# Interface swaps in an antibody Fv against a Mesorhizobium DUF2283 protein

The target is a DUF2283 domain-containing protein from Mesorhizobium, possibly a single domain of it. The site lies mostly on β-strands and mixes hydrophobic, polar and acidic side chains. All complexes here are models, and all binding outcomes are predictions drawn from them, not measurements.

Target: MRRTTKALPFVPTEIHVSTFEDEKGLLGILSIQTTEGILDLALDLTTADAVANAVKEIRSKLAPER

Starting Fv: VH: QVQLVESGAEVKKPGSSVKVSCKASGGSLRNYVISWVRQAPGQGPEWMGGILPIYGRSKYAPKFQGRVTITADDFAGTVYMELSSLRSEDTAMYYCAKPGEGTSLFTMAVWGKGTTVTVSS VL: QSVLTQPPSVSAAPGQKVTISCSGSSSNIGRILVSWYQQLPGTAPKLLIYDNNKRASGIPDRFSGSKSGTSATLGITGLQTGDEADYYCGTVDISQDAVPVFGGGTKLTVL

The two are predicted to dock like this:
């Protein structure tokens, strides 16, 4: 997926992961199917941690108290 | 627009290895997952594995893990698949395939013409 | 055998309509986009439908795709003798790490 201009926020409809490997380690692909197309994010451990922490922060703000 | 061409047909003995190449014309393979898919006579396609050439990293179907190695050259003009410890059951047509622009990683929008690998004594 | 189950064969007369089913599970068709491929005799597979119901470039609108639950369906109307081929569904199974999977195929005969 390629964005040429900023428009409406993409709405995820399905999310899954896949991995690719070499002798140095794994590369993760976070695949996000959206109403505007498919977004595939390549993540190593560092960027995966960053995404996970950002999502945790969003979830804590959305969840009422659990 | 992009065309994929596999290397020529091969006849191999059991226990040997085969390495098949897949070359692109009319475009680059670099930013796509390039898949290897085989099809035994009278059977459906079977995904063996794939590579994301820009990262040089591969993914393998569990059935082929340990026997298949998929690589790409530095410029990603050619992708290779090597299958080792060949058996008669590996006799099949072998294809490389790639996704289209705007499709998912494993949607196979472009297929090579295929190449036959025959394993016989 | 195949993770995705298709009928081995279907047939119909020229001009008629046929459907080809593809049965999977919640770890594939139930969550992941489905594609359909046509394989004419002696040729490589060719993408017909992707993203459940989108036609690939150059595919006429008499080919259609749909999905319900863990099953997908390819529809072909106005059958022509040139439609005689093997048809495969494909998707990704995510029960472990994501792996592309195909159906065993359906042979369409136009009588």
């Amino acid at each position: 997926m390629r964005r040429t201009t900023k428009a409406l926020p993409f709405v995820p409809t399905e999310i899954h992961v896949s991995t690719f490997e070499d002798e140095k380690g794994l590369l993760g692909i976070l695949s996000i199917q959206t109403t505007e197309g498919i977004l595939d994010l390549a993540l190593d451990l560092t960027t995966a941690d960053a995404v996970a922490n950002a999502v945790k922060e969003i979830r804590s703000k959305l969840a009422p108290e659990r | 627009q992009v065309q994929l061409v596999e290397s020529g047909a091969e006849v191999k003995k059991p226990g040997s290895s085969v390495k098949v190449s897949c070359k692109a014309s009319g475009g680059s393979l670099r930013n796509y997952v390039i898949s290897w898919v085989r099809q035994a006579p009278g059977q459906g396609p079977e995904w063996m594995g794939g590579i994301l050439p820009i990262y040089g990293r591969s993914k393998y179907a569990p059935k082929f893990q340990g026997r298949v190695t998929i690589t790409a050259d530095d410029f990603a003009g050619t992708v290779y698949m090597e299958l080792s410890s060949l058996r008669s059951e590996d006799t099949a047509m072998y294809y490389c395939a790639k996704p289209g622009e705007g499709t998912s990683l494993f949607t196979m929008a472009v297929w090579g013409k295929g190449t036959t690998v025959t394993v016989s004594s | 055998q195949s993770v995705l189950t298709q009928p081995p064969s279907v047939s119909a007369a020229p001009g008629q309509k046929v459907t080809i089913s593809c049965s999977g599970s919640s770890s594939n068709i139930g969550r992941i986009l489905v594609s359909w491929y046509q394989q004419l005799p002696g040729t490589a597979p060719k993408l017909l439908i992707y993203d459940n119901n989108k036609r690939a470039s150059g595919i006429p609108d008499r080919f259609s795709g749909s999905k319900s639950g863990t099953s997908a369906t390819l529809g072909i109307t106005g059958l022509q003798t040139g439609d005689e081929a093997d048809y495969y569904c494909g998707t990704v199974d995510i029960s472990q790490d994501a792996v592309p999977v195909f159906g065993g195929g359906t042979k369409l005969t136009v009588l």

Binder residues are labelled HC (heavy chain) or LC (light chain), and unlabelled residues are the target's. Numbering is sequential along each chain. Each variant is built on and compared with the parent, the best design so far.

## 1. HC K59R / LC R31K

Next to the parent, this variant is predicted to bind far worse. In the parent, HC Lys59 hydrogen-bonds to the Thr19 backbone and lies against Phe20. LC Arg31 forms a salt bridge with Glu14 and a hydrogen bond to the Ile15 backbone. The variant has no reliable placement. Both charges survive, so side-chain geometry may matter at one or both positions.

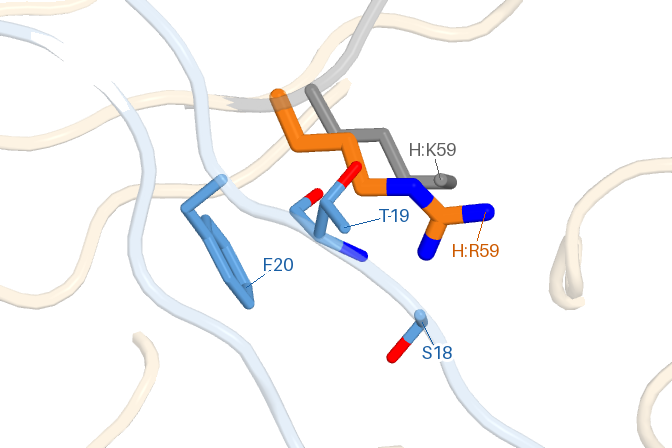
HC K59R near Ser18, Thr19 and Phe20, with the old side chain gray, the new one orange and target residues blue. Dashes in these pictures mark polar contacts in a single prediction; a bond that most other predictions lack is treated as absent in the text.

## 2. HC S58Y / LC unchanged / HC L105P

These swaps make the Fv a far poorer predicted binder. The parent's HC Ser58 makes a backbone-to-backbone hydrogen bond with Glu21, while HC Leu105 rests on Ile29 and Asp40. The variant's binding mode is uncertain. Proline restricts the backbone and could distort CDR-H3, though it is not tested alone.

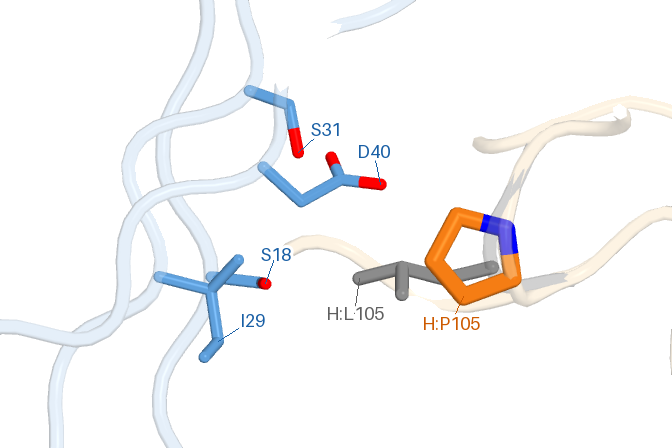
HC L105P overlaid on the parent's pose, with Ser18, Ile29, Ser31 and Asp40.

## 3. HC S58T / LC D97S

With this pair, modelled binding gets much worse. LC Asp97 normally sits against Ser18 and Thr19, hydrogen-bonding to the latter's backbone and side chain. The model cannot place the variant with confidence. Serine may be too short to keep those bonds, or threonine's branch may disturb the pairing with Glu21.

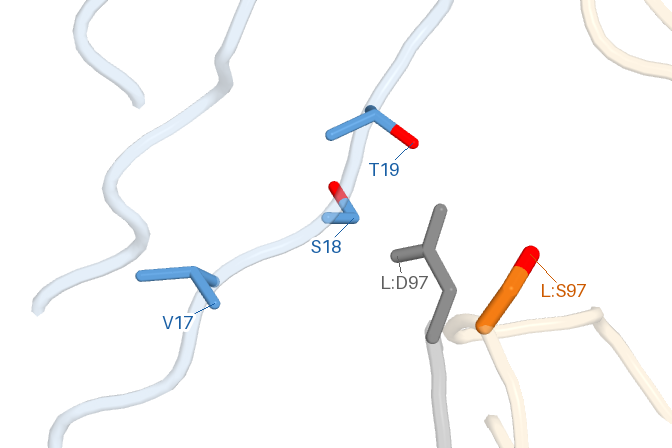
LC D97S beside Val17, Ser18 and Thr19.

## 4. HC R57Q/S58T

The sequence carrying these swaps is predicted to bind far more loosely. HC Arg57 lies across Phe20, Glu21, Asp22 and Leu27, forming a salt bridge with Asp22 and a hydrogen bond to the Leu26 backbone. No dependable pose emerges. Neutral glutamine cannot make that salt bridge, a plausible cost, but HC Thr58 is again a confounder.

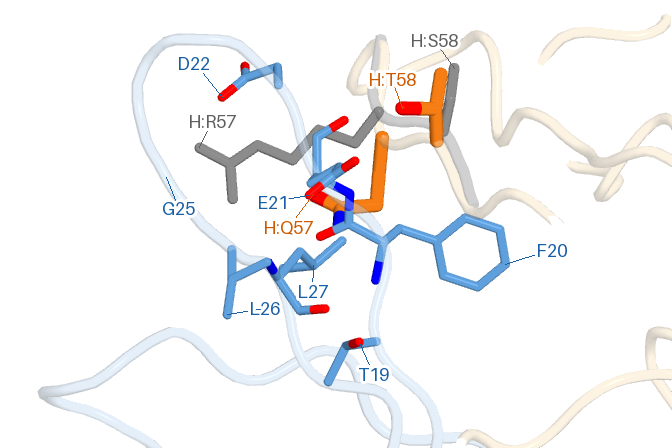
HC R57Q/S58T overlaid on the parent's pose, with Thr19 to Asp22 and Gly25 to Leu27.

## 5. HC G50L/Y55H

Against the parent, this variant binds much worse in the model. HC Gly50 only grazes Phe20, and HC Tyr55 covers Leu27 and Ala42. The new contacts are unresolved. Leucine may crowd the space glycine leaves, while histidine offers a smaller, more polar ring.

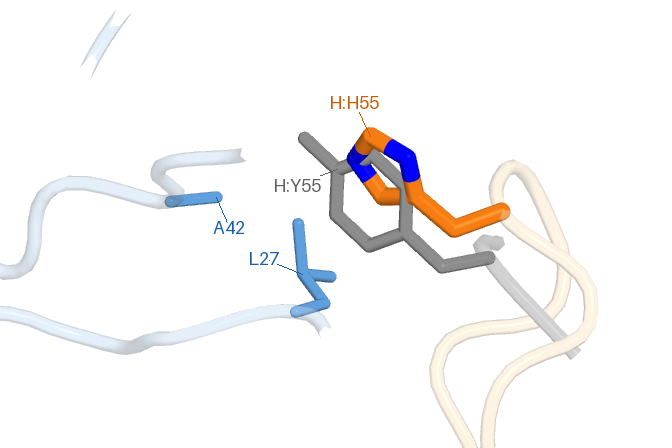
HC Y55H facing Leu27 and Ala42.

## 6. HC Y55R / LC I94V

Relative to the parent, these swaps give a poorer predicted binder. Arginine brings charge to the hydrophobic Leu27–Ala42 patch, and valine shortens the side chain with which LC Ile94 meets His16. Either could hurt, but the pose is too uncertain to say.

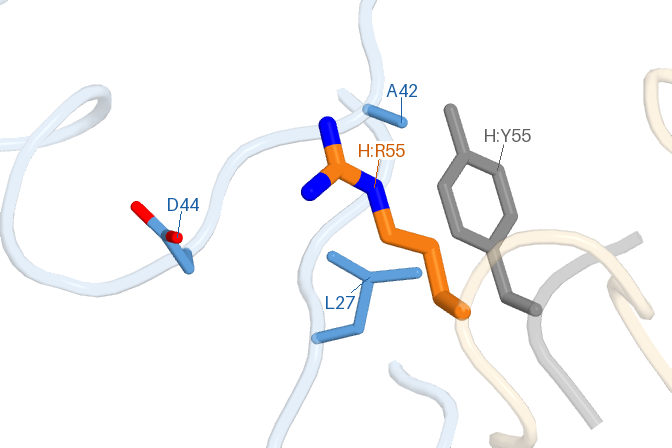
HC Y55R near Leu27, Ala42 and Asp44.

## 7. HC Y55I/L105F

Here, predicted binding falls sharply. The ring over Leu27 and Ala42 becomes a branched chain, and the leucine on Ile29 and Asp40 becomes a ring. The complex is poorly defined. Both positions stay hydrophobic, which suggests a problem of shape.

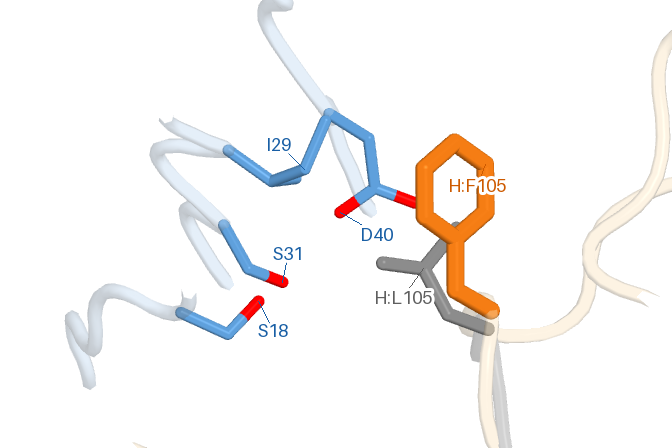
HC L105F near Ser18, Ile29, Ser31 and Asp40.

## 8. LC I32L/A98D

This sequence is expected to bind far more loosely. In the parent, LC Ile32 touches His16 and LC Ala98 touches Ser18. The variant lacks a trustworthy pose. Aspartate may be too large or costly to bury at a close contact, and leucine's different branching may also contribute.

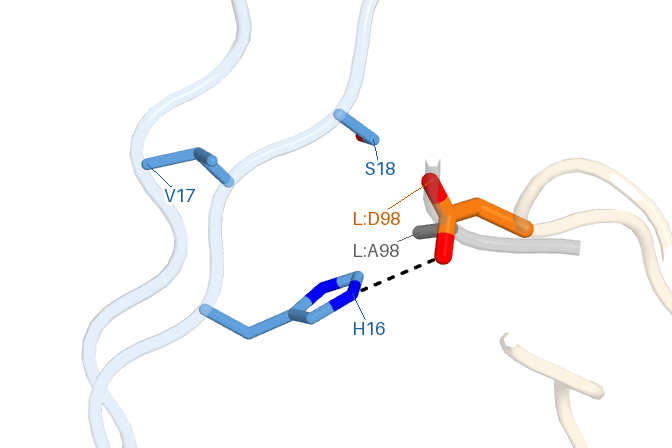
LC A98D beside His16, Val17 and Ser18.

## 9. HC V33I/L105F

Next to the parent, this variant is computed to bind worse. HC Val33 lies against Phe20, and both swaps add bulk. The model settles on no clear arrangement. A second loss with HC Phe105 hints that the ring fits badly, without isolating it.

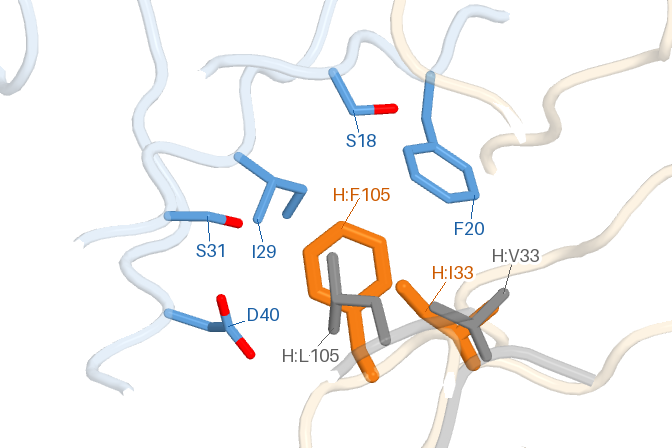
HC V33I/L105F with Ser18, Phe20, Ile29, Ser31 and Asp40.

## 10. HC K59N / LC I94A

These swaps yield a much poorer predicted binder. Asparagine lacks the reach HC Lys59 uses at Thr19 and Phe20, and alanine removes most of the side chain facing His16. Lost contact is a reasonable guess, though the variant cannot be placed reliably.

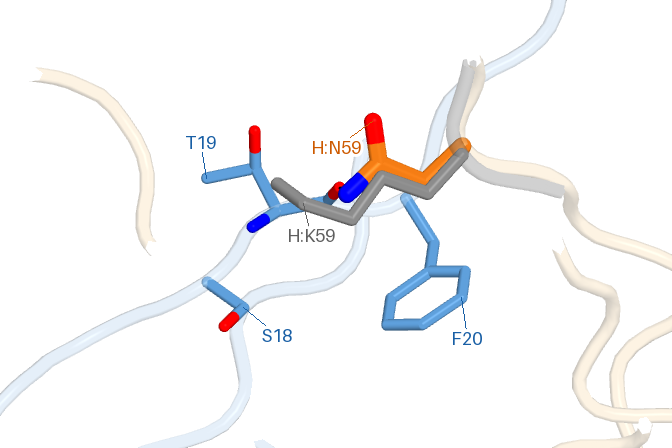
HC K59N near Ser18, Thr19 and Phe20.

## 11. HC L52W / LC R31P

For this pair, modelled binding gets far worse. HC Leu52 sits against Phe20, where tryptophan may not fit, and proline cannot reproduce LC Arg31's salt bridge with Glu14. No credible pose is available to separate these effects.

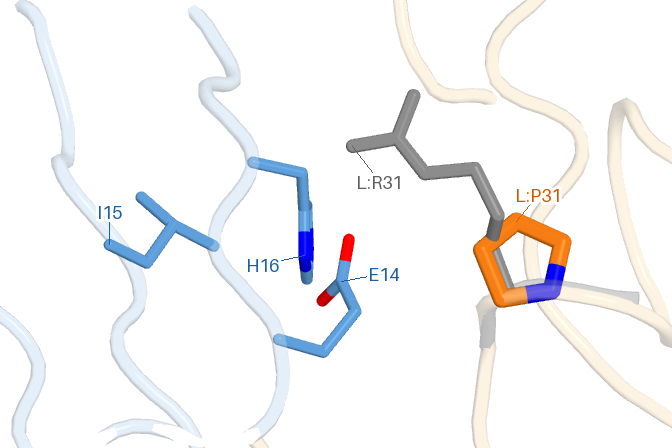
LC R31P overlaid on the parent's pose, with Glu14, Ile15 and His16.

## 12. HC Y55S/S58W

This sequence is predicted to bind about as tightly as the parent. HC Ser55 gives up Leu27 and Ala42 and makes no stable contact, and HC Arg57 loses its bond to the Leu26 backbone. HC Trp58 keeps the backbone bond to Glu21 and adds packing against Glu21 and Asp22. The gain may offset the losses, so HC Tyr55 appears dispensable in this setting. The starting design remains the parent.

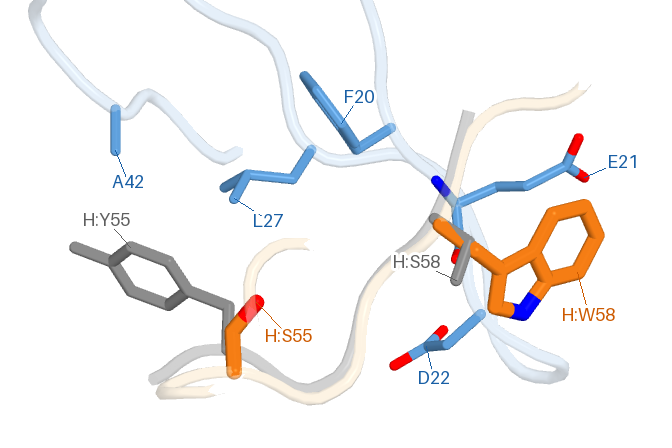
HC Y55S/S58W with Phe20, Glu21, Asp22, Leu27 and Ala42.

## 13. HC L52I / LC D97N

Compared with the parent, this variant is predicted to bind better. HC Ile52 stays on Phe20. LC Asn97 keeps the Ser18 contact and the hydrogen bonds to Thr19, though it no longer packs against Thr19. Removing a negative charge may suit this acidic target, provided the bonding geometry survives.

Elsewhere, HC Lys59 shifts its hydrogen bond from Thr19 to Ser18, HC Ser104 meets Ile38, and HC Leu105 leaves Ile29. LC Arg31 loses its Ile15 bond and gains one from its own backbone to Gln33. Neither swap can take sole credit, and both carry forward into the new parent.

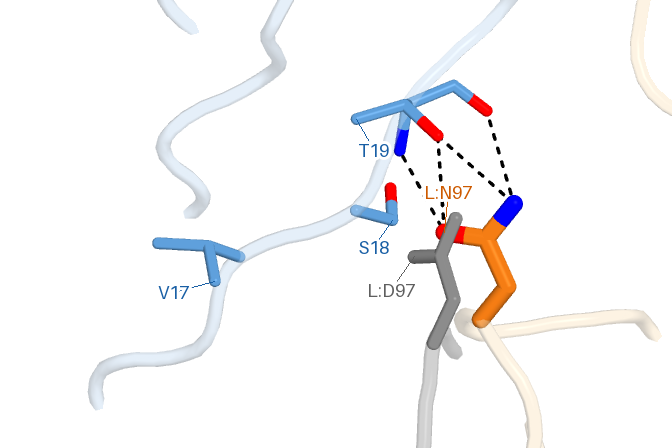
LC D97N beside Val17, Ser18 and Thr19.

## 14. HC G50A/R57K

These swaps make the Fv a better predicted binder than its parent. HC Ala50, like glycine, only brushes Phe20. HC Lys57 keeps the Asp22 salt bridge and arginine's packing, except at Gly25. Unlike glutamine, it preserves the charge, but the contacts do not explain the gain. This variant becomes the parent.

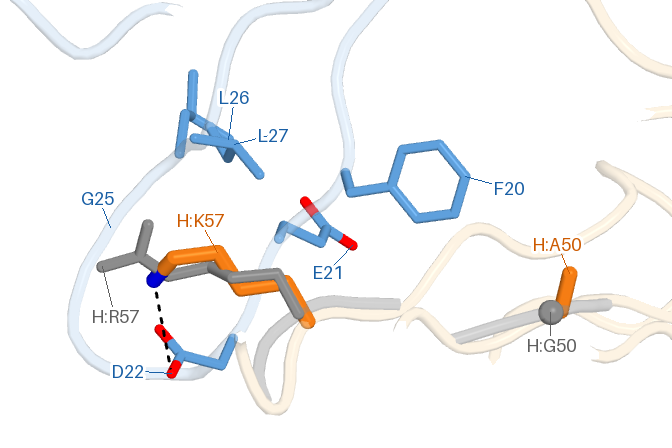
HC G50A/R57K with Phe20 to Asp22 and Gly25 to Leu27.

## 15. HC S58Y/L105I

With these swaps, predicted binding gets better. HC Tyr58 retains the backbone bond to Glu21 and lays its ring against Glu21 and Asp22, as tryptophan does. HC Ile105 keeps leucine's contact with Asp40, reaches Phe20, and adds a hydrogen bond from its backbone to Asp40. HC Lys57 and LC Lys54 gain bonds to the backbones of Gly25 and Glu36, respectively.

The added packing plausibly helps. It also points to proline as the likelier liability in variant 2, although the parent differs. Both swaps are kept.

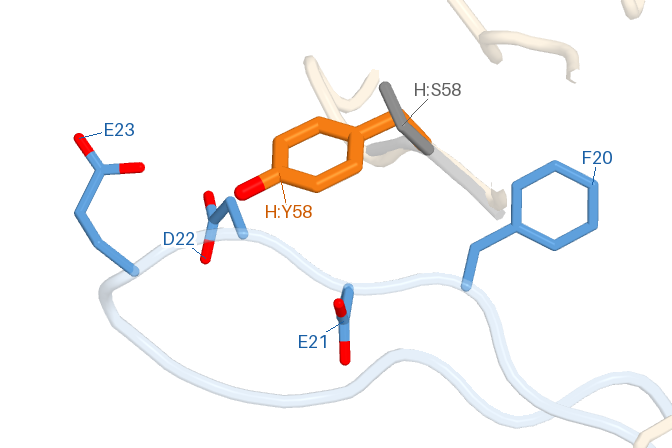
HC S58Y beside Phe20, Glu21, Asp22 and Glu23.

## What the predictions favor

Variant 15 is the best design, carrying HC G50A/L52I/R57K/S58Y/L105I and LC D97N. It is predicted to bind far better than the start, with moderate confidence in its interface.

Final Fv: VH: QVQLVESGAEVKKPGSSVKVSCKASGGSLRNYVISWVRQAPGQGPEWMGAIIPIYGKYKYAPKFQGRVTITADDFAGTVYMELSSLRSEDTAMYYCAKPGEGTSIFTMAVWGKGTTVTVSS VL: QSVLTQPPSVSAAPGQKVTISCSGSSSNIGRILVSWYQQLPGTAPKLLIYDNNKRASGIPDRFSGSKSGTSATLGITGLQTGDEADYYCGTVDISQNAVPVFGGGTKLTVL

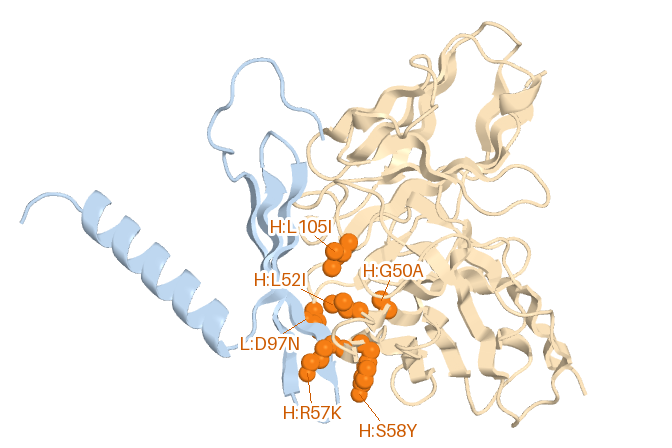
The final complex, with the target pale blue, the binder pale orange and changed side chains as orange spheres.

Because every variant pairs swaps, preferences at single positions are inferences. The predictions favor surrounding Phe20 with medium-sized aliphatic side chains at HC 33, 52 and 105, alongside HC Phe106 and a small residue at HC 50. Along Glu21 and Asp22, they favor a positive charge at HC 57 and an aromatic at HC 58 that preserves the backbone pairing. HC Tyr55 covers Leu27 and Ala42 but seems less essential.

Ser18 and Thr19 suit hydrogen-bonding partners, here HC Lys59 and LC Asn97. His16 is met by isoleucines at LC 32 and 94, and Glu14 by LC Arg31.

The models argue against large side chains at HC 50 and 52, proline or phenylalanine at HC 105, threonine at HC 58 and aspartate at LC 98. They also disfavor trimming LC Ile94 or giving up the salt bridges to Glu14 and Asp22.